Researcher: The target is a phage protein with this sequence: MRFLEKDVLRALTTPFIVEKLGGEFIYNMIRGDDNGKTWITYSELDNGAGRYAEGAESTSIILFQVDIWSFSPVKGDLKEAVDISMKNIGFKRITTANLYEPDTKIYHYGMRFRTELKV

The starting minibinder is: QFDYSVEGKSEEEKEEIFKEIVEKLRTLPPDSKEAKKLVKFILNNAGLEKSKKYMGKIQRVLRNQ

Folding the sequences together gives this model.
Amino acid sequence: MRFLEKDVLRALTTPFIVEKLGGEFIYNMIRGDDNGKTWITYSELDNGAGRYAEGAESTSIILFQVDIWSFSPVKGDLKEAVDISMKNIGFKRITTANLYEPDTKIYHYGMRFRTELKV
Amino acid sequence: QFDYSVEGKSEEEKEEIFKEIVEKLRTLPPDSKEAKKLVKFILNNAGLEKSKKYMGKIQRVLRNQ
């Protein structure tokens, strides 16, 4: 079984993304207390067996959700940067949603990514 | 204790479960195992589109305390 949370954090922590966020505001699932106007969360959704060879697990299928949160509309260059970072470590984007949460007045762009890795 | 399930539940029943989870998350440390299990439950069972009202509250956006 492969654990990719640290690899995802490292991939998202690029100079460009950090500059667009105004800091290293990239969190596992839930934002920290010291935060900026724009932040990113990454969440593992699933980590299961993929293919088998000779009766043993040979790959893992791993799903992540990456969310961009902001008090302003989420810019396309930041969305693209996240997509590129996840692609660079072997993920494919499988769905997206562009949302505005009226109760909290937060703009939210959510993306789900999938990869299959040899164990 | 974590024992939530959406199996066999109506959409209204699911909504009430998610609301309860959001309130529980307000009292938990964000880095706790319980908090992470509850967030994962919402993400997996509400889906990307439907989760918008819960995920904003989960991010503790009004926590400028």
């Amino acid at each position: 079984m492969r654990f990719l949370e640290k690899d995802v954090l490292r991939a998202l922590t690029t100079p460009f993304i950090v500059e667009k966020l105004g800091g290293e505001f990239i969190y596992n699932m839930i934002r920290g207390d010291d935060n900026g106007k724009t932040w990113i969360t990454y969440s593992e959704l699933d980590n299961g067996a993929g293919r088998y060879a000779e009766g043993a697990e040979s790959t893992s299928i791993i799903l992540f959700q990456v969310d961009i949160w902001s008090f302003s509309p989420v810019k396309g260059d930041l969305k693209e940067a996240v997509d590129i970072s996840m692609k660079n470590i072997g993920f494919k984007r499988i769905t997206t949603a562009n949302l505005y949460e009226p109760d909290t007045k937060i703009y939210h762009y959510g993306m789900r990514f999938r990869t299959e890795l040899k164990v | 204790q974590f024992d939530y399930s959406v199996e066999g539940k109506s959409e209204e029943e699911k909504e009430e479960i998610f609301k309860e989870i959001v309130e529980k998350l307000r009292t938990l440390p964000p880095d706790s195992k319980e908090a992470k299990k509850l967030v994962k439950f919402i993400l997996n069972n509400a889906g990307l589109e439907k989760s918008k009202k819960y995920m904003g509250k989960i991010q503790r956006v009004l926590r400028n305390q």

Modeller: Every structure and binding outcome here is a computed prediction, not a measurement.

Researcher: The first candidate is L62->F, in binder helix 3. Does it hold the target more tightly?

Modeller: The starting design, our incumbent, has no reliable docked position, so the contacts of L62 are unknown. Seemingly it does not; the predicted grip stays similar. The larger aromatic side chain leaves the docking unresolved, and L62 stays.

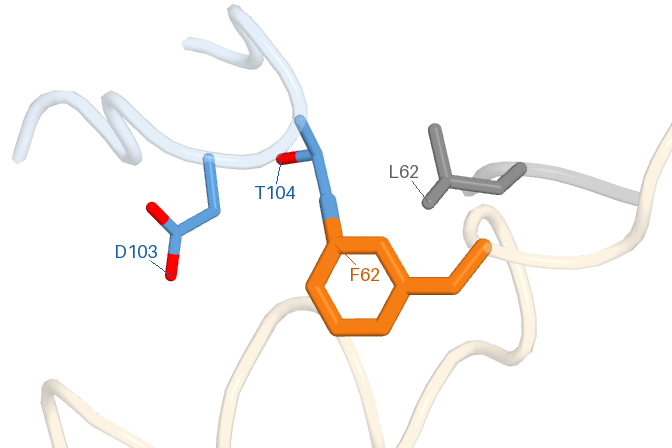
Binder L62->F near target D103 and T104, with the old binder overlaid on the new pose, the old side chain gray, the new one orange and target residues blue. Dashes in these pictures mark polar contacts in a single prediction; the discussion ignores those that don't recur across predictions.

Researcher: Is the binder worse than the incumbent after N44->D in helix 2 and M55->P in helix 3, where neither original has known partners?

Modeller: Yes, it is predicted to bind worse, and its placement stays uncertain. Proline may disrupt helix 3, but its effect cannot be separated from that of the added negative charge.

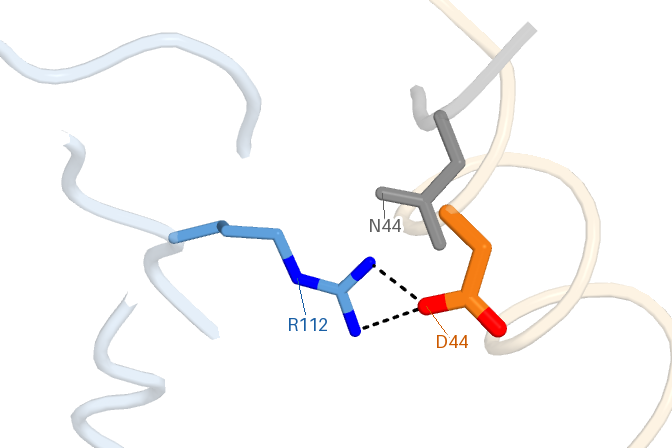
Binder N44->D near target R112, with the old binder overlaid on the new pose.

Researcher: Binder A35 in helix 2 and R60 in helix 3 also lack defined contacts. Can I order A35->M with R60->Y without worrying about losing binding?

Modeller: No, binding is expected to drop. Both residues become more hydrophobic, but there is no dependable complex to show which change matters.

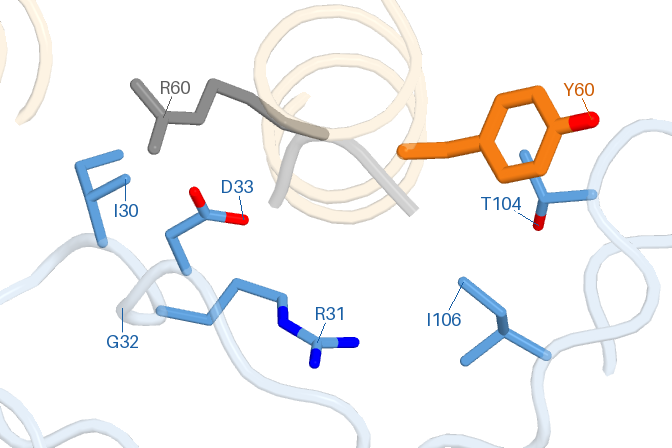
Binder R60->Y near target I30, R31, T104 and I106.

Researcher: Categorise K36->I, at a helix 2 lysine with no known partner: affinity-enhancing, affinity-reducing or affinity-neutral.

Modeller: Affinity-reducing, by prediction, with docking still unclear. Isoleucine removes a charge and branches close to the backbone, which may suit this helical position less well.

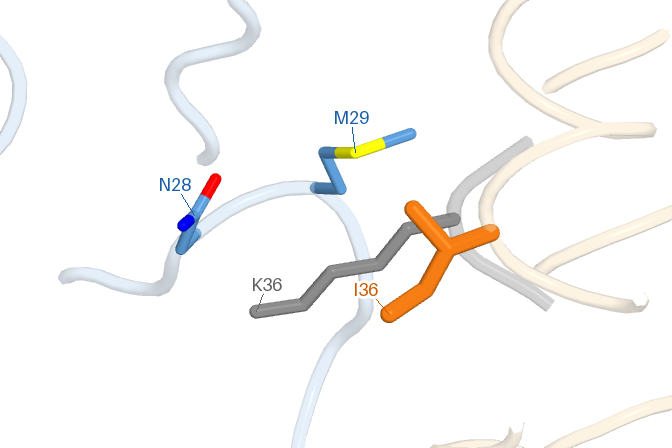
Binder K36->I beside target N28 and M29.

Researcher: Evaluate the effect on affinity of K57->L in helix 3, where the lysine's contacts are unknown.

Modeller: Computed affinity decreases. A charged side chain becomes a greasy one, but no trustworthy contacts explain the loss.

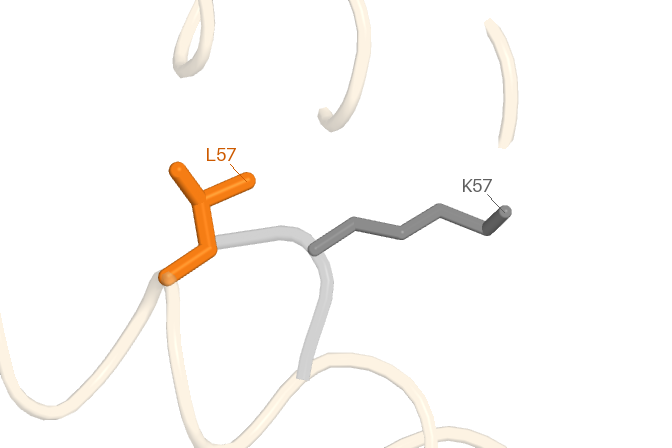
Binder K57->L, with the old binder overlaid on the new pose and no target residue near enough to draw.

Researcher: Binder R63, late in helix 3, has no established partner. Does R63->K hold on more tightly?

Modeller: Seemingly not; the modelled grip stays similar and the placement stays doubtful. Keeping the positive charge may make this a mild change. The incumbent retains R63.

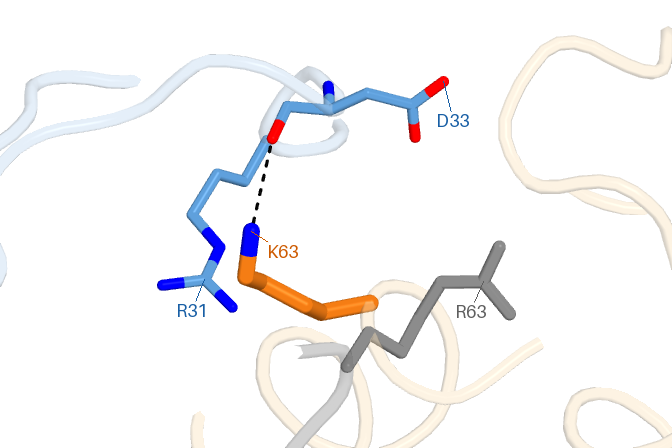
Binder R63->K beside target R31 and D33.

Researcher: Is the binder worse after L43->W in helix 2 and Q59->W in helix 3, both at residues with unresolved contacts?

Modeller: Yes, predicted binding is worse. No clear binding mode emerges. Two bulky rings may be hard to accommodate, though neither can be blamed alone.

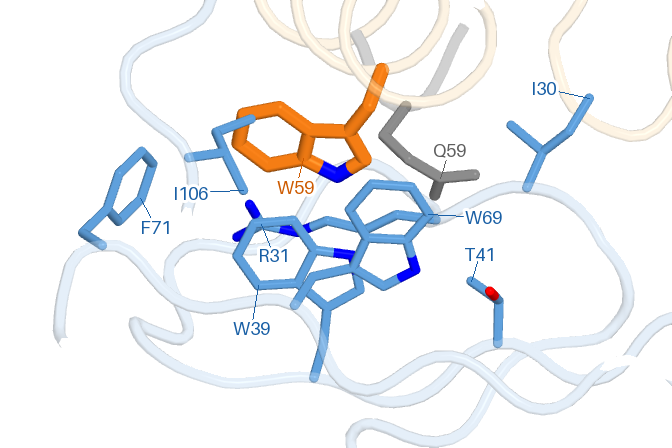
Binder Q59->W among target R31, W39, W69, F71 and I106.

Researcher: Can I safely order I58->L, at another helix 3 position without known contacts?

Modeller: No, binding is expected to fall. Only the side chain's branching changes, and the uncertain docking offers no explanation.

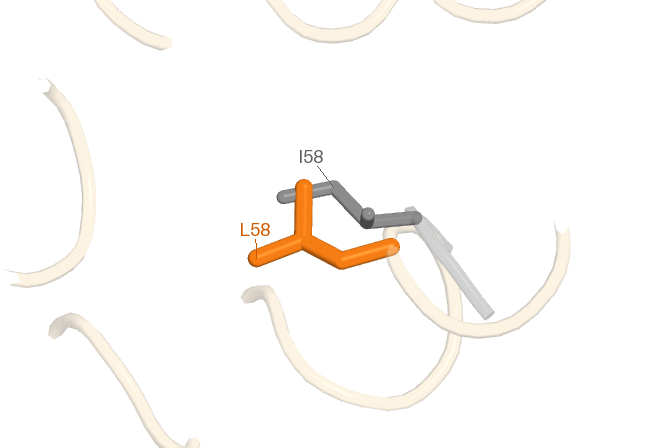
Binder I58->L, with the old binder overlaid on the new pose and no target residue within drawing range.

Researcher: How would you categorise K40->N in helix 2, where the lysine's partners are undetermined?

Modeller: As affinity-reducing in the predictions. The binder still has no settled position, so a cost from losing lysine's charge or reach is only a guess.

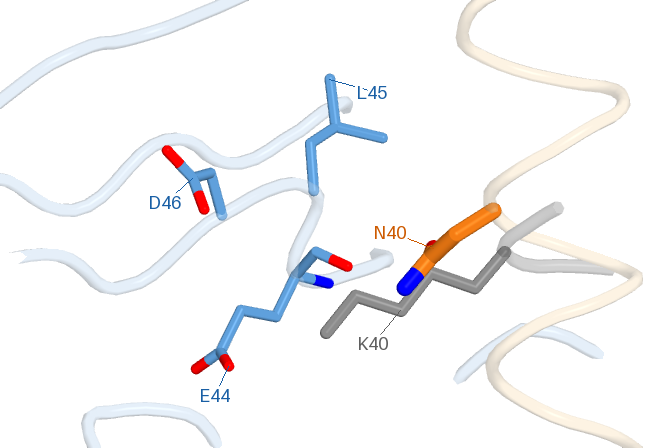
Binder K40->N near target E44, L45 and D46.

Researcher: Evaluate L48->F with V61->I, both in helix 3 and both without defined contacts beforehand.

Modeller: There is no discernible effect on predicted affinity. This candidate does dock credibly: F48 rests against target Q65, T95, T96, A97, G110 and R112, while I61 makes no consistent contact. A defined position need not mean stronger predicted binding, and the starting design remains the incumbent.

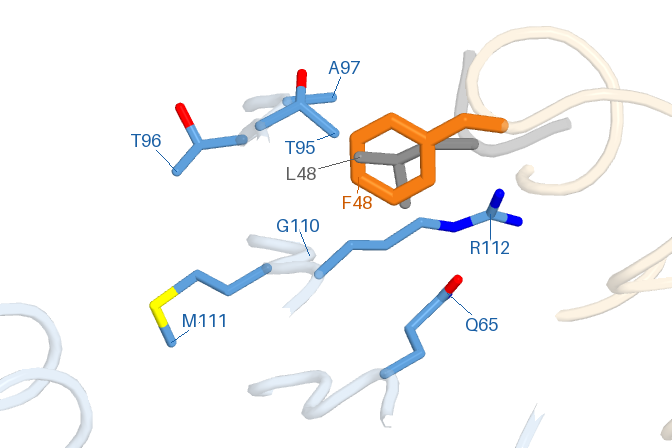
Binder L48->F among target Q65, T95, A97, G110 and R112.

Researcher: Does A35->E with V39->S, at helix 2 residues with no known partners, tighten the hold?

Modeller: Seemingly not; the computed grip loosens, with no reliable docking. Making two nonpolar residues polar may weaken packing within the binder or against the target.

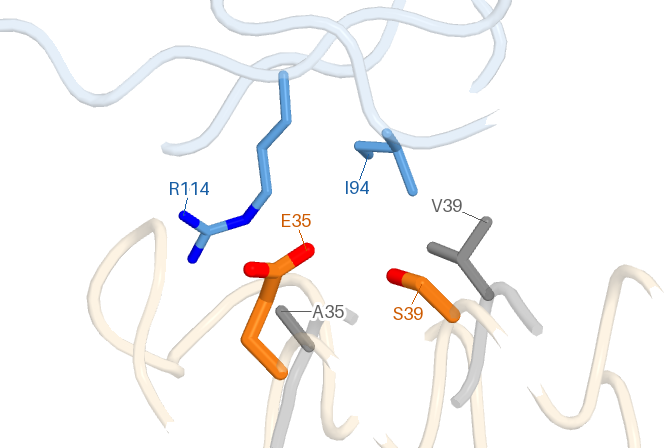
Binder A35->E and V39->S near target I94 and R114, with the old binder overlaid on the new pose.

Researcher: Is the binder worse after K52->M, at a helix 3 lysine with unresolved contacts?

Modeller: No, it is predicted to bind far better. The complex is now well defined, with M52 lying against target A97, L99, H108, Y109 and G110. This largely nonpolar strand surface probably welcomes a flexible hydrophobic chain, whereas burying lysine's charge would be costly. This candidate becomes the incumbent.

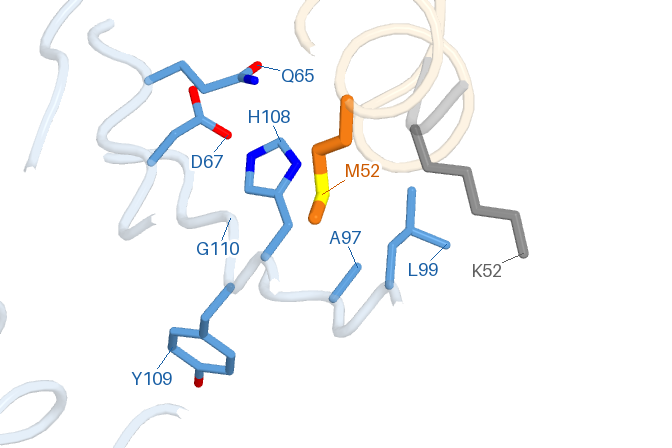
Binder K52->M among target A97, L99, H108, Y109 and G110.

Researcher: Binder N44 in helix 2 touches target L45 and D46, hydrogen bonding to D46 and its backbone. Binder loop residue G47 grazes target R112. Can I order N44->S with G47->P without losing binding?

Modeller: Yes, binding is expected to improve. S44 hydrogen bonds to the backbone of target L45, and P47 still only brushes R112. Binder K40 trades its contact with target D46 for a salt bridge to E44. The shorter serine may let the helix settle differently, and proline may stiffen the loop, but their contributions cannot be separated. Both join the incumbent.

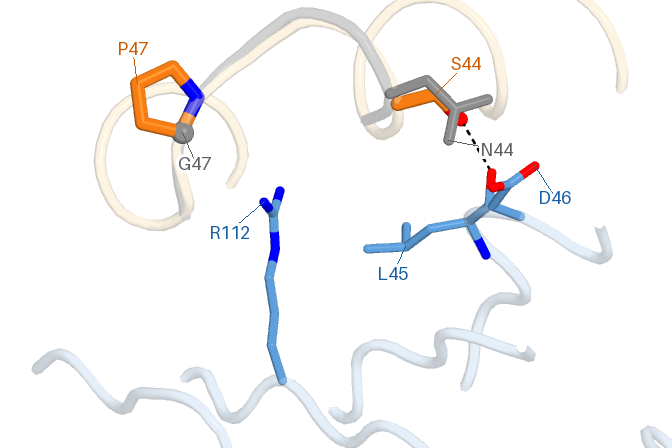
Binder N44->S and G47->P near target L45, D46 and R112.

Researcher: Categorise M52->S, which removes the methionine lying on target A97, L99 and H108 through G110.

Modeller: Predicted to be affinity-reducing. S52 hydrogen bonds to target E101 and H108, and some contacts appear elsewhere, but binder S51 loses its bonds to target Q65 and R112, and binder K53 leaves target L99. The new polar bonds apparently cannot replace methionine's packing, so M52 stays.

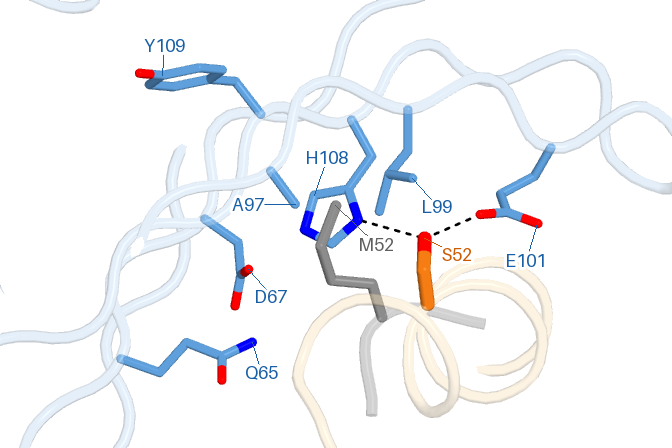
Binder M52->S near target A97, L99, E101 and H108.

Researcher: In the incumbent, L48 nestles against target Q65, T95, T96, A97, G110 and R112. Evaluate L48->W.

Modeller: Modelled affinity decreases sharply. Tryptophan touches the same residues, but hydrogen bonds vanish between the binder's A46 backbone and target R112, and between binder S51 and target Q65. Binder M52 also loses target Y109. Phenylalanine appears tolerated in the earlier paired candidate, so the larger indole may exceed the available room and displace its neighbours.

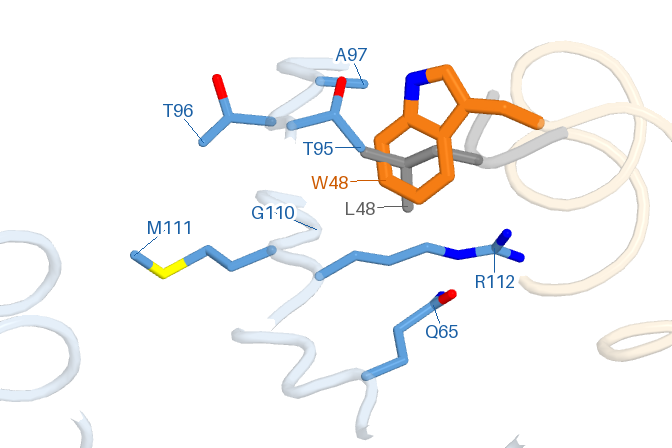
Binder L48->W among target Q65, T95, A97, G110 and R112.

Researcher: With that same leucine and target patch, does L48->I hold more tightly?

Modeller: Seemingly not; the predicted grip stays similar. Isoleucine keeps most of the contacts, giving up target Q65 and gaining M111. Matching size and hydrophobicity probably suffice. The incumbent keeps L48.

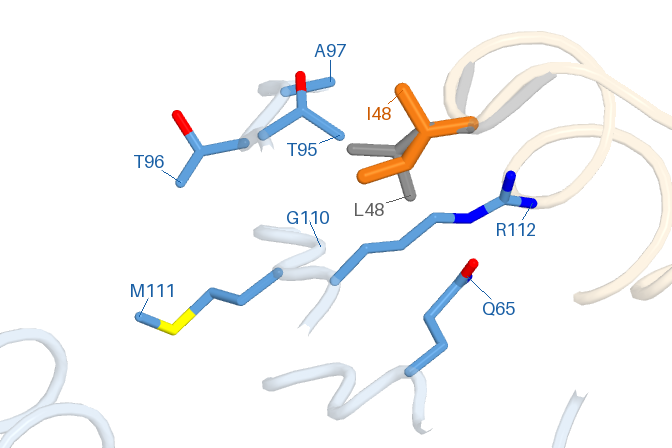
Binder L48->I among target T95, A97, G110, M111 and R112.

Researcher: Binder Q59 in helix 3 hydrogen bonds to the backbones of target M29 and R31, and leans on R31 and W69. Is the binder worse after Q59->Y?

Modeller: No, it is predicted to bind better. Y59 hydrogen bonds to target R31 and presses against W39 and I106. Binder V39 shifts from target M29 to I30, binder M55 and R60 gain target D67 and T104 respectively, and binder R63 loses a bond to the R31 backbone. A ring with a polar tip plausibly suits this mixed surface. Tryptophan here comes only alongside L43->W on the starting design, so it is no clean comparison. Y59 is carried forward.

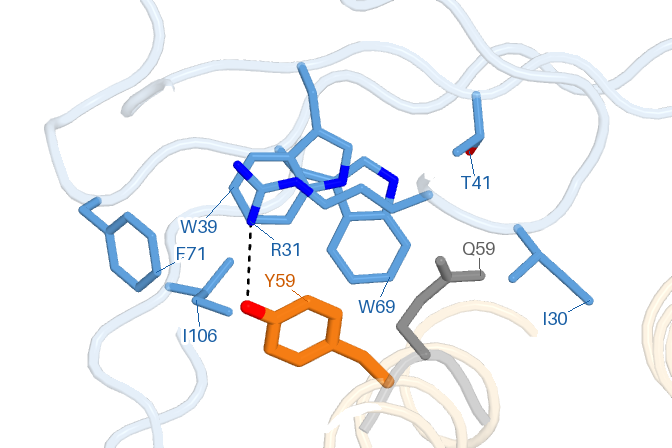
Binder Q59->Y among target R31, W39, W69 and I106.

Researcher: Can I order M52->R without losing binding, given that methionine covers target A97, L99 and H108 through G110?

Modeller: No, binding is expected to drop steeply, and the binder no longer docks reliably. As with the original lysine, a positive charge probably fits this nonpolar patch poorly.

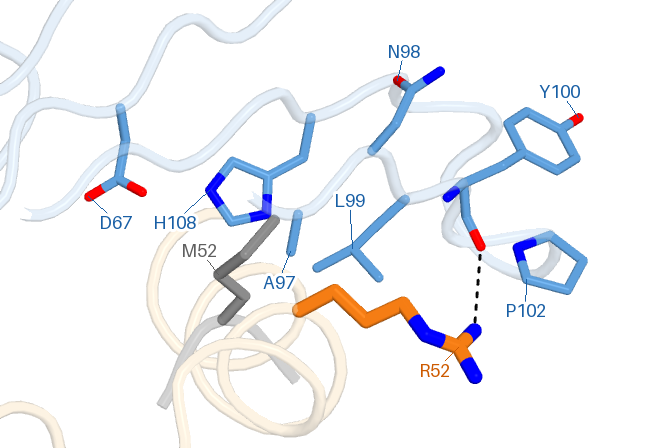
Binder M52->R near target D67, A97, L99 and H108.

Researcher: Which design is best overall?

Modeller: The one carrying N44->S, G47->P, K52->M and Q59->Y, predicted to bind far better than the start: QFDYSVEGKSEEEKEEIFKEIVEKLRTLPPDSKEAKKLVKFILSNAPLEKSMKYMGKIYRVLRNQ

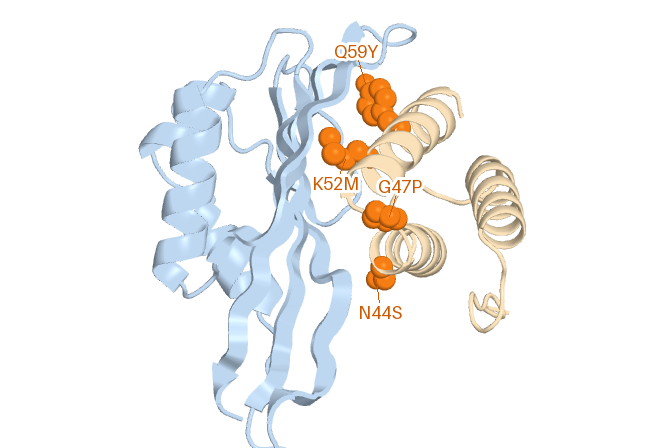
The final complex, with the target pale blue, the binder pale orange and side chains that differ from the start as orange spheres.

Researcher: What does this target want from a binder?

Modeller: The predictions favor hydrophobic packing of binder helix 3 against the target's strands. Position 52 is clearest: methionine on target A97, L99 and H108 outperforms lysine, arginine and serine. Position 48 suits a medium hydrophobe such as leucine or isoleucine. Position 59 favors tyrosine, which packs against target W39 and I106 while bonding to R31. Binder M55 adds contact with target W69, and binder V39 and L62 cover target I30.

Polar links surround this core in the model. Binder K40 pairs with target E44, binder R60 with target D103, binder K36 with target N28, and binder S51 with target Q65 and R112. Serine at 44 and proline at 47 are favored as a pair. The predictions argue against a positive charge or a small polar residue at 52, tryptophan at 48 and, less certainly, proline at 55 or removal of the lysines at 36, 40 and 57.